Engineer: The target is a DUF7344 domain-containing protein from Natrinema, possibly just one domain of it.

Target sequence: MRQPHSTHLETDTVFAILSNPTDRSVVRYLCTVRETTVRELARQIATSERNDAPSEAGPTARPAVVTALHHNHLPRLDTHAVVSYDDSADNVTRGANFEEIEAFVEPLEARHVE

Starting nanobody, numbered sequentially along the chain: QVQLVESGGGPVEAGGSLRLSCAASGRISSNMLMAWFRQAPGKEREFLSVLMLSSGLTSIADSVKGRFTMSRDPAKITVYLQMNGLKPEDTAVYYCAAIDLLRLNNVYTAEEYDDWGQGTQVTVSS

The predicted pose of the binder on its target:
């Protein structure tokens, strides 16, 4: 059954997202920035997974990661309102349900207490 | 290092109920997940449920959904597995496990969990 105004994440959805490293990385990065692009997101994920320095050590985002974000991860996260993904504008922001999942994910060390 | 001690297992007749407990002690983090697995003789460990200790958020495996529920006592670092409508195929050793959410890659895979109890036997007679 589909609710007209889904404003709540199902528990199984939260655990499914958090157990997917790419989805979890998207959520973690959006904890540190409120808005990003698919290319920048792919670059941050590739840098983290390769253990590369965050300086300009790596190349641009890998096409495979960009494709997976565009066709798989971001549409799924958008469906659950965890992100707001405008595929025509290459823009990713926090969705209406982001705060629900943010409570279960610790951001980078800069944010530990509110 | 987290120490986990399960209790509450034992024999039960089919259709009956049991409540398992898992008490945690040691270095408890705010990001700790606690899970229940079971292992029947000659089988791999099977995921049953997971609970996020800080919030009480739980997820239950489809195979036992509607019969098993997981909960916590926030005053103690203790989680419970309430098992109703028990069947002979539920006969197994039941294990409590723990992991930090930030280190999690697959909540359903036993190998992901850092800390384990010794297990408690549940035997369901037909």
């Amino acid at each position: 059954m589909r609710q007209p105004h889904s404003t709540h994440l199902e528990t199984d959805t939260v655990f499914a997202i958090l157990s997917n490293p790419t989805d979890r990385s998207v959520v973690r990065y959006l904890c540190t920035v409120r808005e990003t692009t698919v290319r920048e997101l792919a670059r941050q994920i590739a840098t983290s997974e390769r253990n590369d320095a965050p300086s300009e050590a790596g190349p641009t985002a890998r096409p495979a990661v960009v494709t997976a974000l565009h066709h798989n991860h971001l549409p799924r996260l958008d469906t659950h309102a965890v992100v707001s993904y405008d595929d025509s504008a290459d823009n990713v922001t926090r969705g209406a349900n982001f705060e629900e999942i943010e409570a279960f994910v610790e951001p980078l060390e800069a944010r530990h207490v509110e | 290092q987290v120490q986990l001690v399960e209790s509450g297992g034992g024999p039960v007749e089919a259709g009956g109920s049991l409540r398992l407990s898992c008490a945690a002690s040691g270095r408890i983090s705010s990001n700790m997940l606690m899970a229940w697995f079971r292992q029947a003789p000659g089988k791999e460990r099977e995921f049953l449920s997971v609970l996020m200790l800080s919030s009480g958020l739980t997820s239950i495996a489809d195979s036992v959904k509607g019969r098993f529920t997981m909960s916590r006592d926030p005053a103690k670092i203790t989680v419970y597995l309430q098992m109703n409508g028990l069947k002979p195929e539920d006969t197994a050793v039941y294990y409590c496990a723990a992991i930090d959410l930030l280190r999690l890659n697959n909540v359903y895979t036993a190998e992901e969990y850092d800390d384990w109890g010794q297990g408690t036997q549940v035997t369901v007679s037909s």

Analyst: However plausible they seem, all the structures and binding effects here are computed, not measured.

Engineer: The first round is L101V, in CDR3. How does it compare with the start?

Analyst: It ranks about the same. Binder Leu101 lies against target Leu18 and Phe104, and the shorter valine keeps only Leu18. Elsewhere, binder Lys65 loses its salt bridge to target Asp12, while contacts appear with target Glu106, Pro107 and Ala110. These changes may offset one another. The start remains the reference.

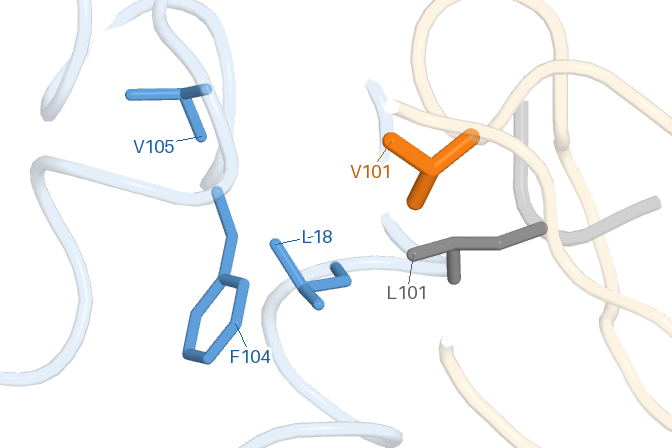
L101V beside target Leu18, Phe104 and Val105, with the old side chain gray, the new one orange and the target's residues blue. In every panel, a dashed line is a polar contact in that particular model; the text follows the consensus of the predictions, so the two can differ.

Engineer: What about Y108F, also in CDR3?

Analyst: It is predicted to improve binding and becomes the reference. Neither ring makes a steady target contact, but binder Val107 now packs against target Phe15. Removing the hydroxyl may let the loop settle differently, an indirect effect.

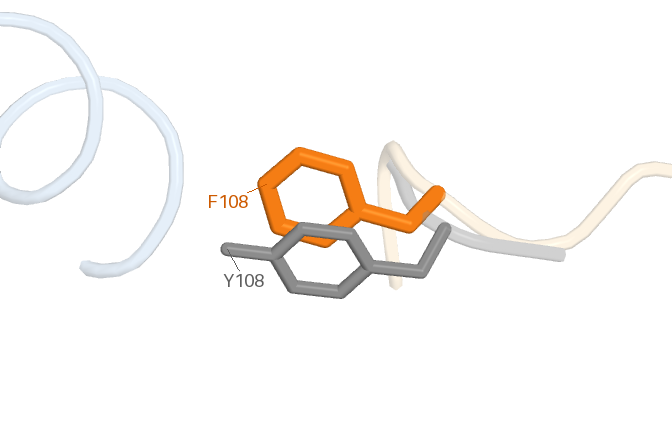
Y108F, with no target residue near enough to be drawn.

Engineer: And V50L, in CDR2?

Analyst: It ranks far lower. Binder Val50 rests against target Phe15, whereas the leucine variant has no reliably placed complex. Both side chains are hydrophobic, so the likely problem is fitting a longer one beside that ring.

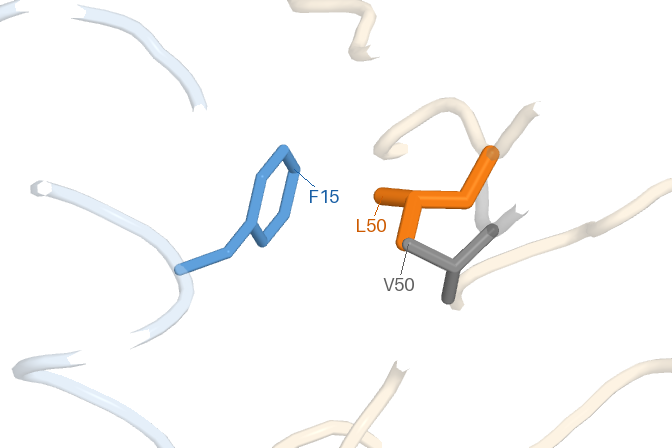
V50L next to target Phe15.

Engineer: How does L101A fare?

Analyst: The predicted effect is strongly negative. In the reference, binder Leu101 packs against target Leu18 and Leu108, and its backbone hydrogen-bonds to target Arg24. Alanine yields no dependable binding arrangement. Since valine was tolerated earlier, this position seems to need more hydrophobic bulk than a methyl group.

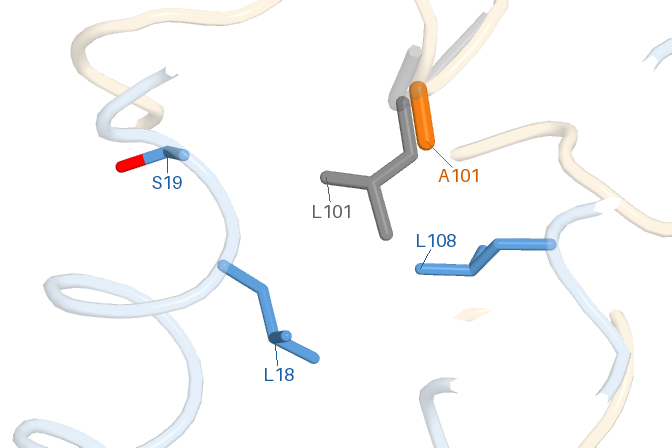
L101A laid onto the earlier design's pose, with target Leu18, Ser19 and Leu108.

Engineer: What does V107T do in CDR3?

Analyst: The modelled interaction gets weaker. Binder Val107 sits against target Phe15 and Ser19, which threonine only grazes. The shapes are similar, but a hydroxyl replaces a methyl, and that probably suits the aromatic surface less well.

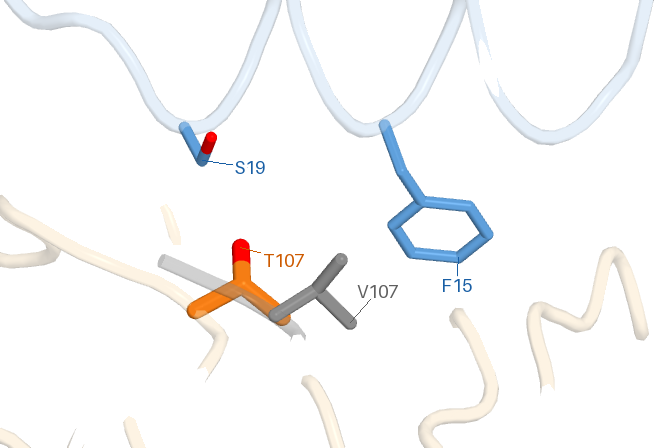
V107T with target Phe15 and Ser19.

Engineer: Next is M52W, in CDR2.

Analyst: That ranks lower. Binder Met52 contacts target Phe15 and Phe104. Tryptophan keeps both and reaches target Leu18, but binder Ser55 loses its contact with target Phe104. The rigid ring may disturb packing that flexible methionine accommodates, so touching more of the target need not help.

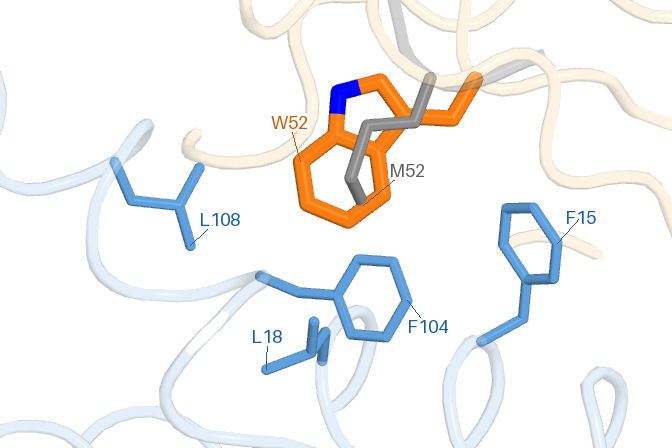
M52W among target Phe15, Leu18, Phe104 and Leu108.

Engineer: What happens with L57V+T58K+L101Y, spanning CDR2 and CDR3?

Analyst: The combination is predicted to be severely damaging, and the complex is no longer placed with confidence. In the reference, binder Leu57 covers target Thr11, Val14, Phe15 and Phe104, binder Thr58 brushes the interface, and binder Leu101 meets target Leu18, Leu108 and Arg24. Shortening one leucine, enlarging the other or adding a charge could each matter, and this round cannot separate them.

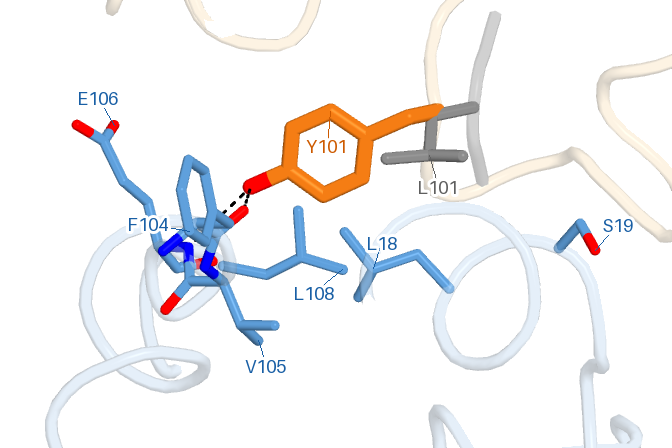
The L101Y substitution, with nearby target residues including Leu18, Phe104 and Leu108.

Engineer: And L104F, in CDR3?

Analyst: The modelled interaction gets much weaker. Binder Leu104 packs against target Ser19 while its backbone hydrogen-bonds to target Arg24. With phenylalanine, no convincing pose emerges. The ring may be too bulky for the loop to sit in that position.

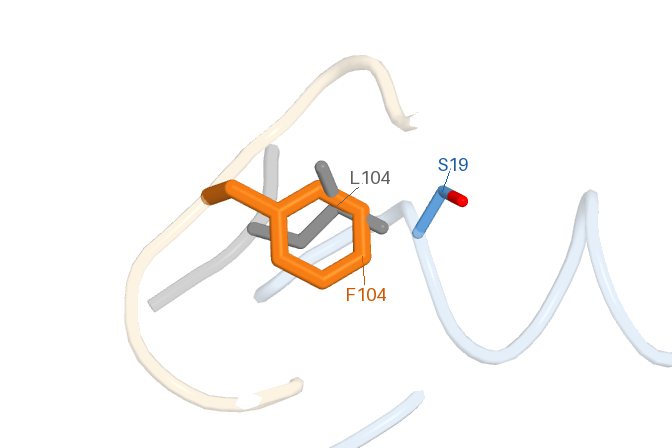
L104F beside target Ser19.

Engineer: How about S55N, in CDR2?

Analyst: It is predicted to impair binding. Binder Ser55 nestles against target Phe104, but asparagine hardly reaches it, and binder Leu102 loses its backbone hydrogen bond to target Arg24. A larger polar group may fit poorly by the ring and shift the binder.

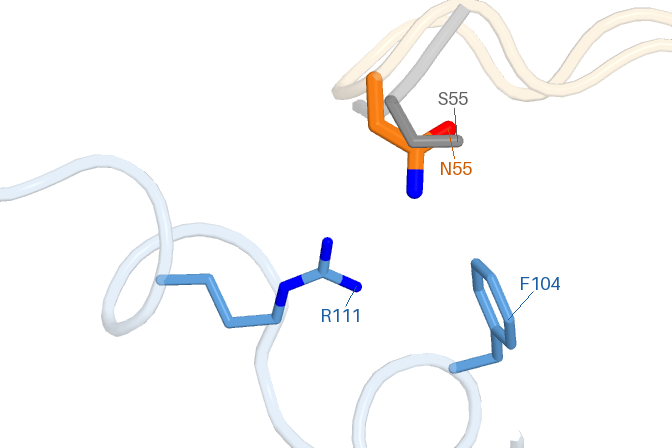
S55N near target Phe104 and Arg111.

Engineer: What comes of S59T+L104F+N105Y?

Analyst: It ranks far lower, with no trustworthy pose. In the reference, binder Ser59 hydrogen-bonds to target Asp12 and packs against Phe15, binder Leu104 meets target Ser19 and Arg24, and binder Asn105 skims target Ser19, Asn20 and Pro21. L104F alone was already predicted to be very damaging, so we learn little about the other substitutions.

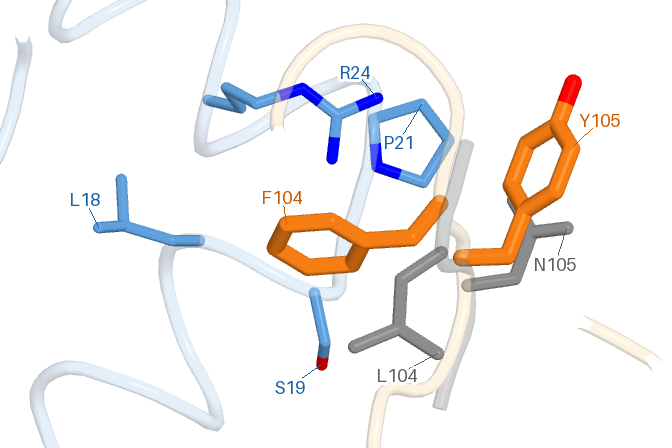
L104F and N105Y with target Leu18, Ser19, Pro21 and Arg24.

Engineer: What is the effect of L102Q, in CDR3?

Analyst: It is predicted to be tolerated, and the reference stays. Glutamine gives up the leucine's packing against target Leu108 but keeps the backbone hydrogen bond to target Arg24. Binder Asp62 also comes near the like-charged target Asp12. The backbone seems to matter more here than the side chain.

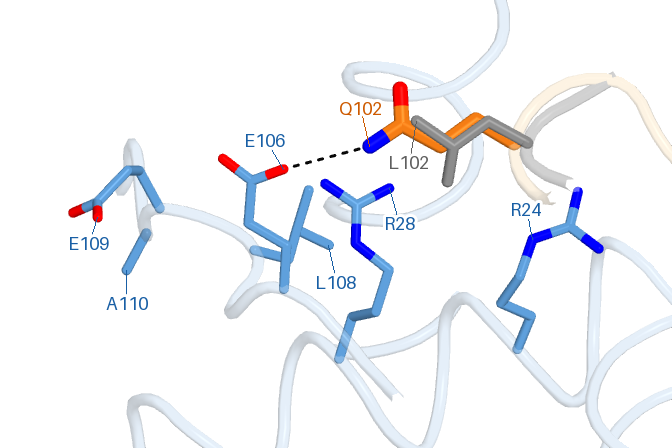
L102Q with surrounding target residues including Arg24, Arg28 and Leu108.

Engineer: And N105S, further along that loop?

Analyst: The ranking is essentially unchanged, so it is not carried forward. Binder Asn105 only lightly touches target Ser19, Asn20 and Pro21, while serine packs against Pro21. Either small polar residue appears acceptable.

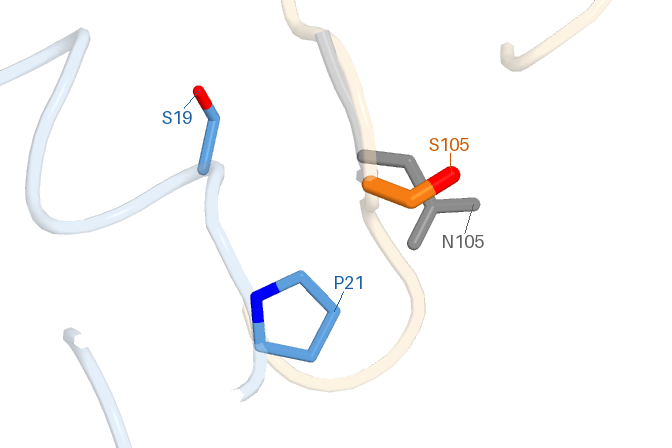
N105S beside target Ser19 and Pro21.

Engineer: How does L104Q do?

Analyst: It is predicted to impair binding severely. The leucine's contacts with target Ser19 and Arg24 give way to an uncertain pose. Glutamine's long, polar side chain may be hard to accommodate where leucine fits.

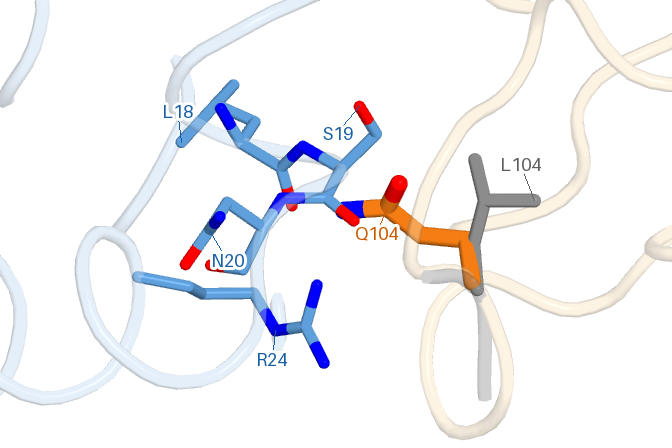
L104Q laid onto the earlier design's pose, with target Leu18, Ser19, Asn20 and Arg24.

Engineer: And L104S?

Analyst: The predicted effect is positive, and this becomes the reference, with Y108F retained. Serine loses the leucine's packing against target Ser19 but keeps the backbone bond to target Arg24. Binder Leu101 now meets target Ser19, and binder Phe108 settles against target Phe15 and Ala16. Considering phenylalanine and glutamine too, I infer that space is tight: leucine is accommodated, but a small residue lets the loop lie better.

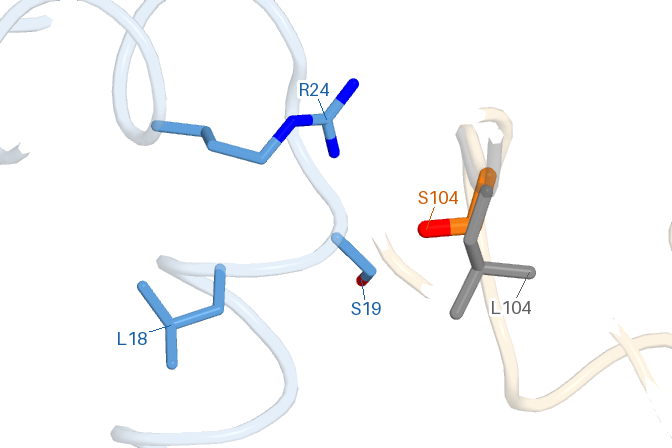
L104S with target Leu18, Ser19 and Arg24.

Engineer: What about S54R, in CDR2?

Analyst: It ranks level with the reference and is not kept. Binder Ser54 has no steady target contact. Arginine forms a salt bridge with target Glu106 and a hydrogen bond to the backbone of target Phe104, while binder Asn31 loses contact with target Leu108. The new bonds may merely repay that loss and the cost of immobilizing a long, hydrated side chain.

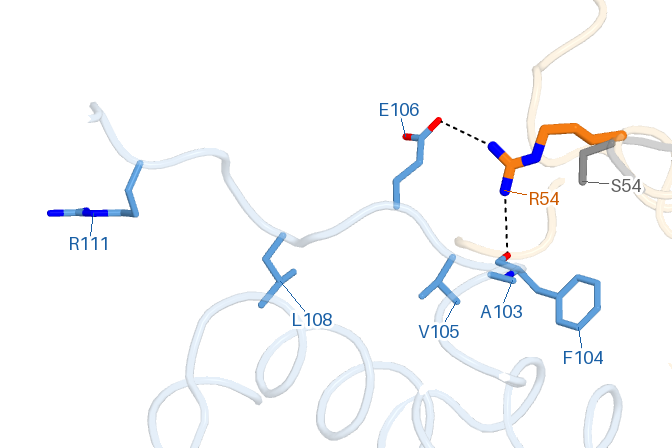
S54R with nearby target residues including Phe104, Val105 and Glu106.

Engineer: How does M32L+T58A+E112D fare, with a substitution in each CDR?

Analyst: The modelled interaction gets much stronger, making this the reference. Binder positions 32 and 112 have no steady target contact before or after. Binder Thr58 had a backbone hydrogen bond to target Thr11, whereas alanine just brushes Thr11 and Phe15.

The gains lie elsewhere. Binder Ser104 adds a hydrogen bond to target Arg24 and packs against target Ser19, and the backbone of binder Val107 bonds to that same serine. Binder Asn31 and Leu101 lose contact with target Leu108 and Ser19, respectively. CDR3 may be better seated, but the substituted residues' own contacts don't explain the gain, and none can be credited individually.

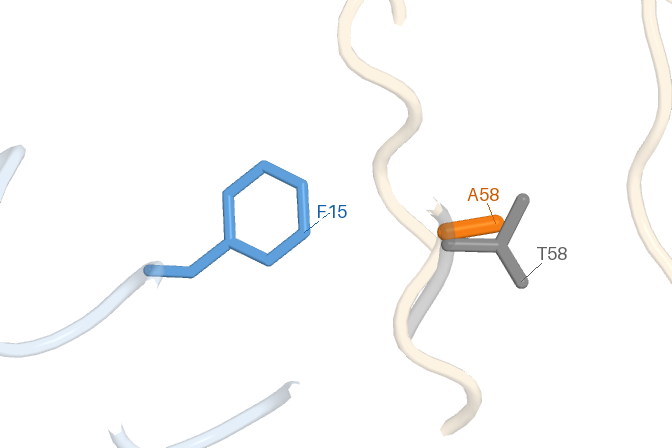
The T58A substitution beside target Phe15.

Engineer: And S54R on this reference?

Analyst: Again there is no appreciable change in rank, so serine stays. Where it has no steady contact, arginine hydrogen-bonds to the backbone of target Phe104 and Val105 and lies against Glu106. In both backgrounds, extra polar contacts here bring no predicted advantage.

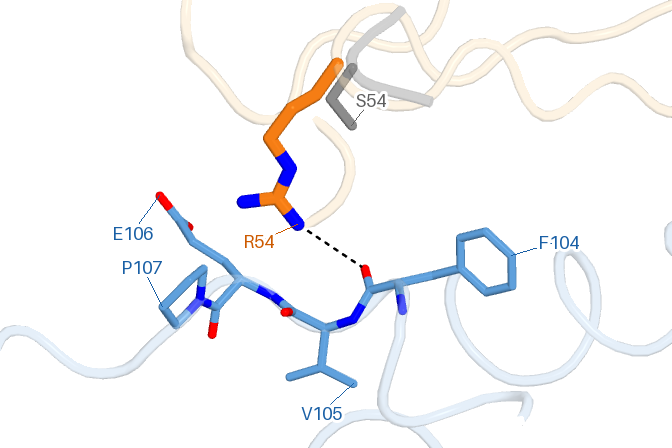
S54R with target Phe104, Val105, Glu106 and Pro107.

Engineer: Which design comes out best overall?

Analyst: The one carrying M32L+T58A+L104S+Y108F+E112D. It ranks far higher than the start, and its interface is predicted with confidence.

Final sequence: QVQLVESGGGPVEAGGSLRLSCAASGRISSNLLMAWFRQAPGKEREFLSVLMLSSGLASIADSVKGRFTMSRDPAKITVYLQMNGLKPEDTAVYYCAAIDLLRSNNVFTAEDYDDWGQGTQVTVSS

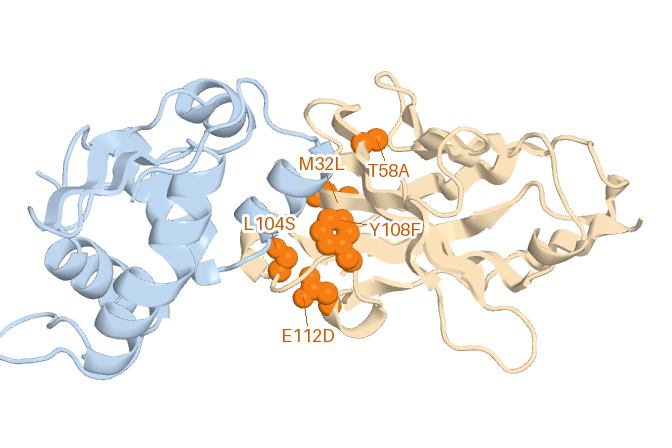
The whole final complex, with the target pale blue, the binder pale orange and the side chains that differ from the start as orange spheres.

Engineer: So what does this target want from a binder?

Analyst: The predictions favor a close hydrophobic fit around a mostly helical surface. Target Phe15 is central, surrounded by binder Val50, Met52, Leu57, Ser59, Val107 and Phe108. Binder Met52, Ser55 and Leu57 cover target Phe104, and binder Leu101 covers target Leu18. Favored on the binder are compact nonpolar residues at 50 and 107, flexible methionine at 52, small serine at 55, a medium aliphatic side chain at 101, and phenylalanine over tyrosine at 108.

They also favor a CDR3 that offers its backbone for hydrogen bonds: binder Leu101, Leu102 and Ser104 to target Arg24, and binder Asn105 and Val107 to target Ser19. Serine is the preferred residue among those tried at binder position 104, while positions 54, 102 and 105 allow some variation.

In the binder, the predictions argue against enlarging 50, 52 or 55, shrinking 101 to alanine, making 107 polar, or placing phenylalanine or glutamine at 104.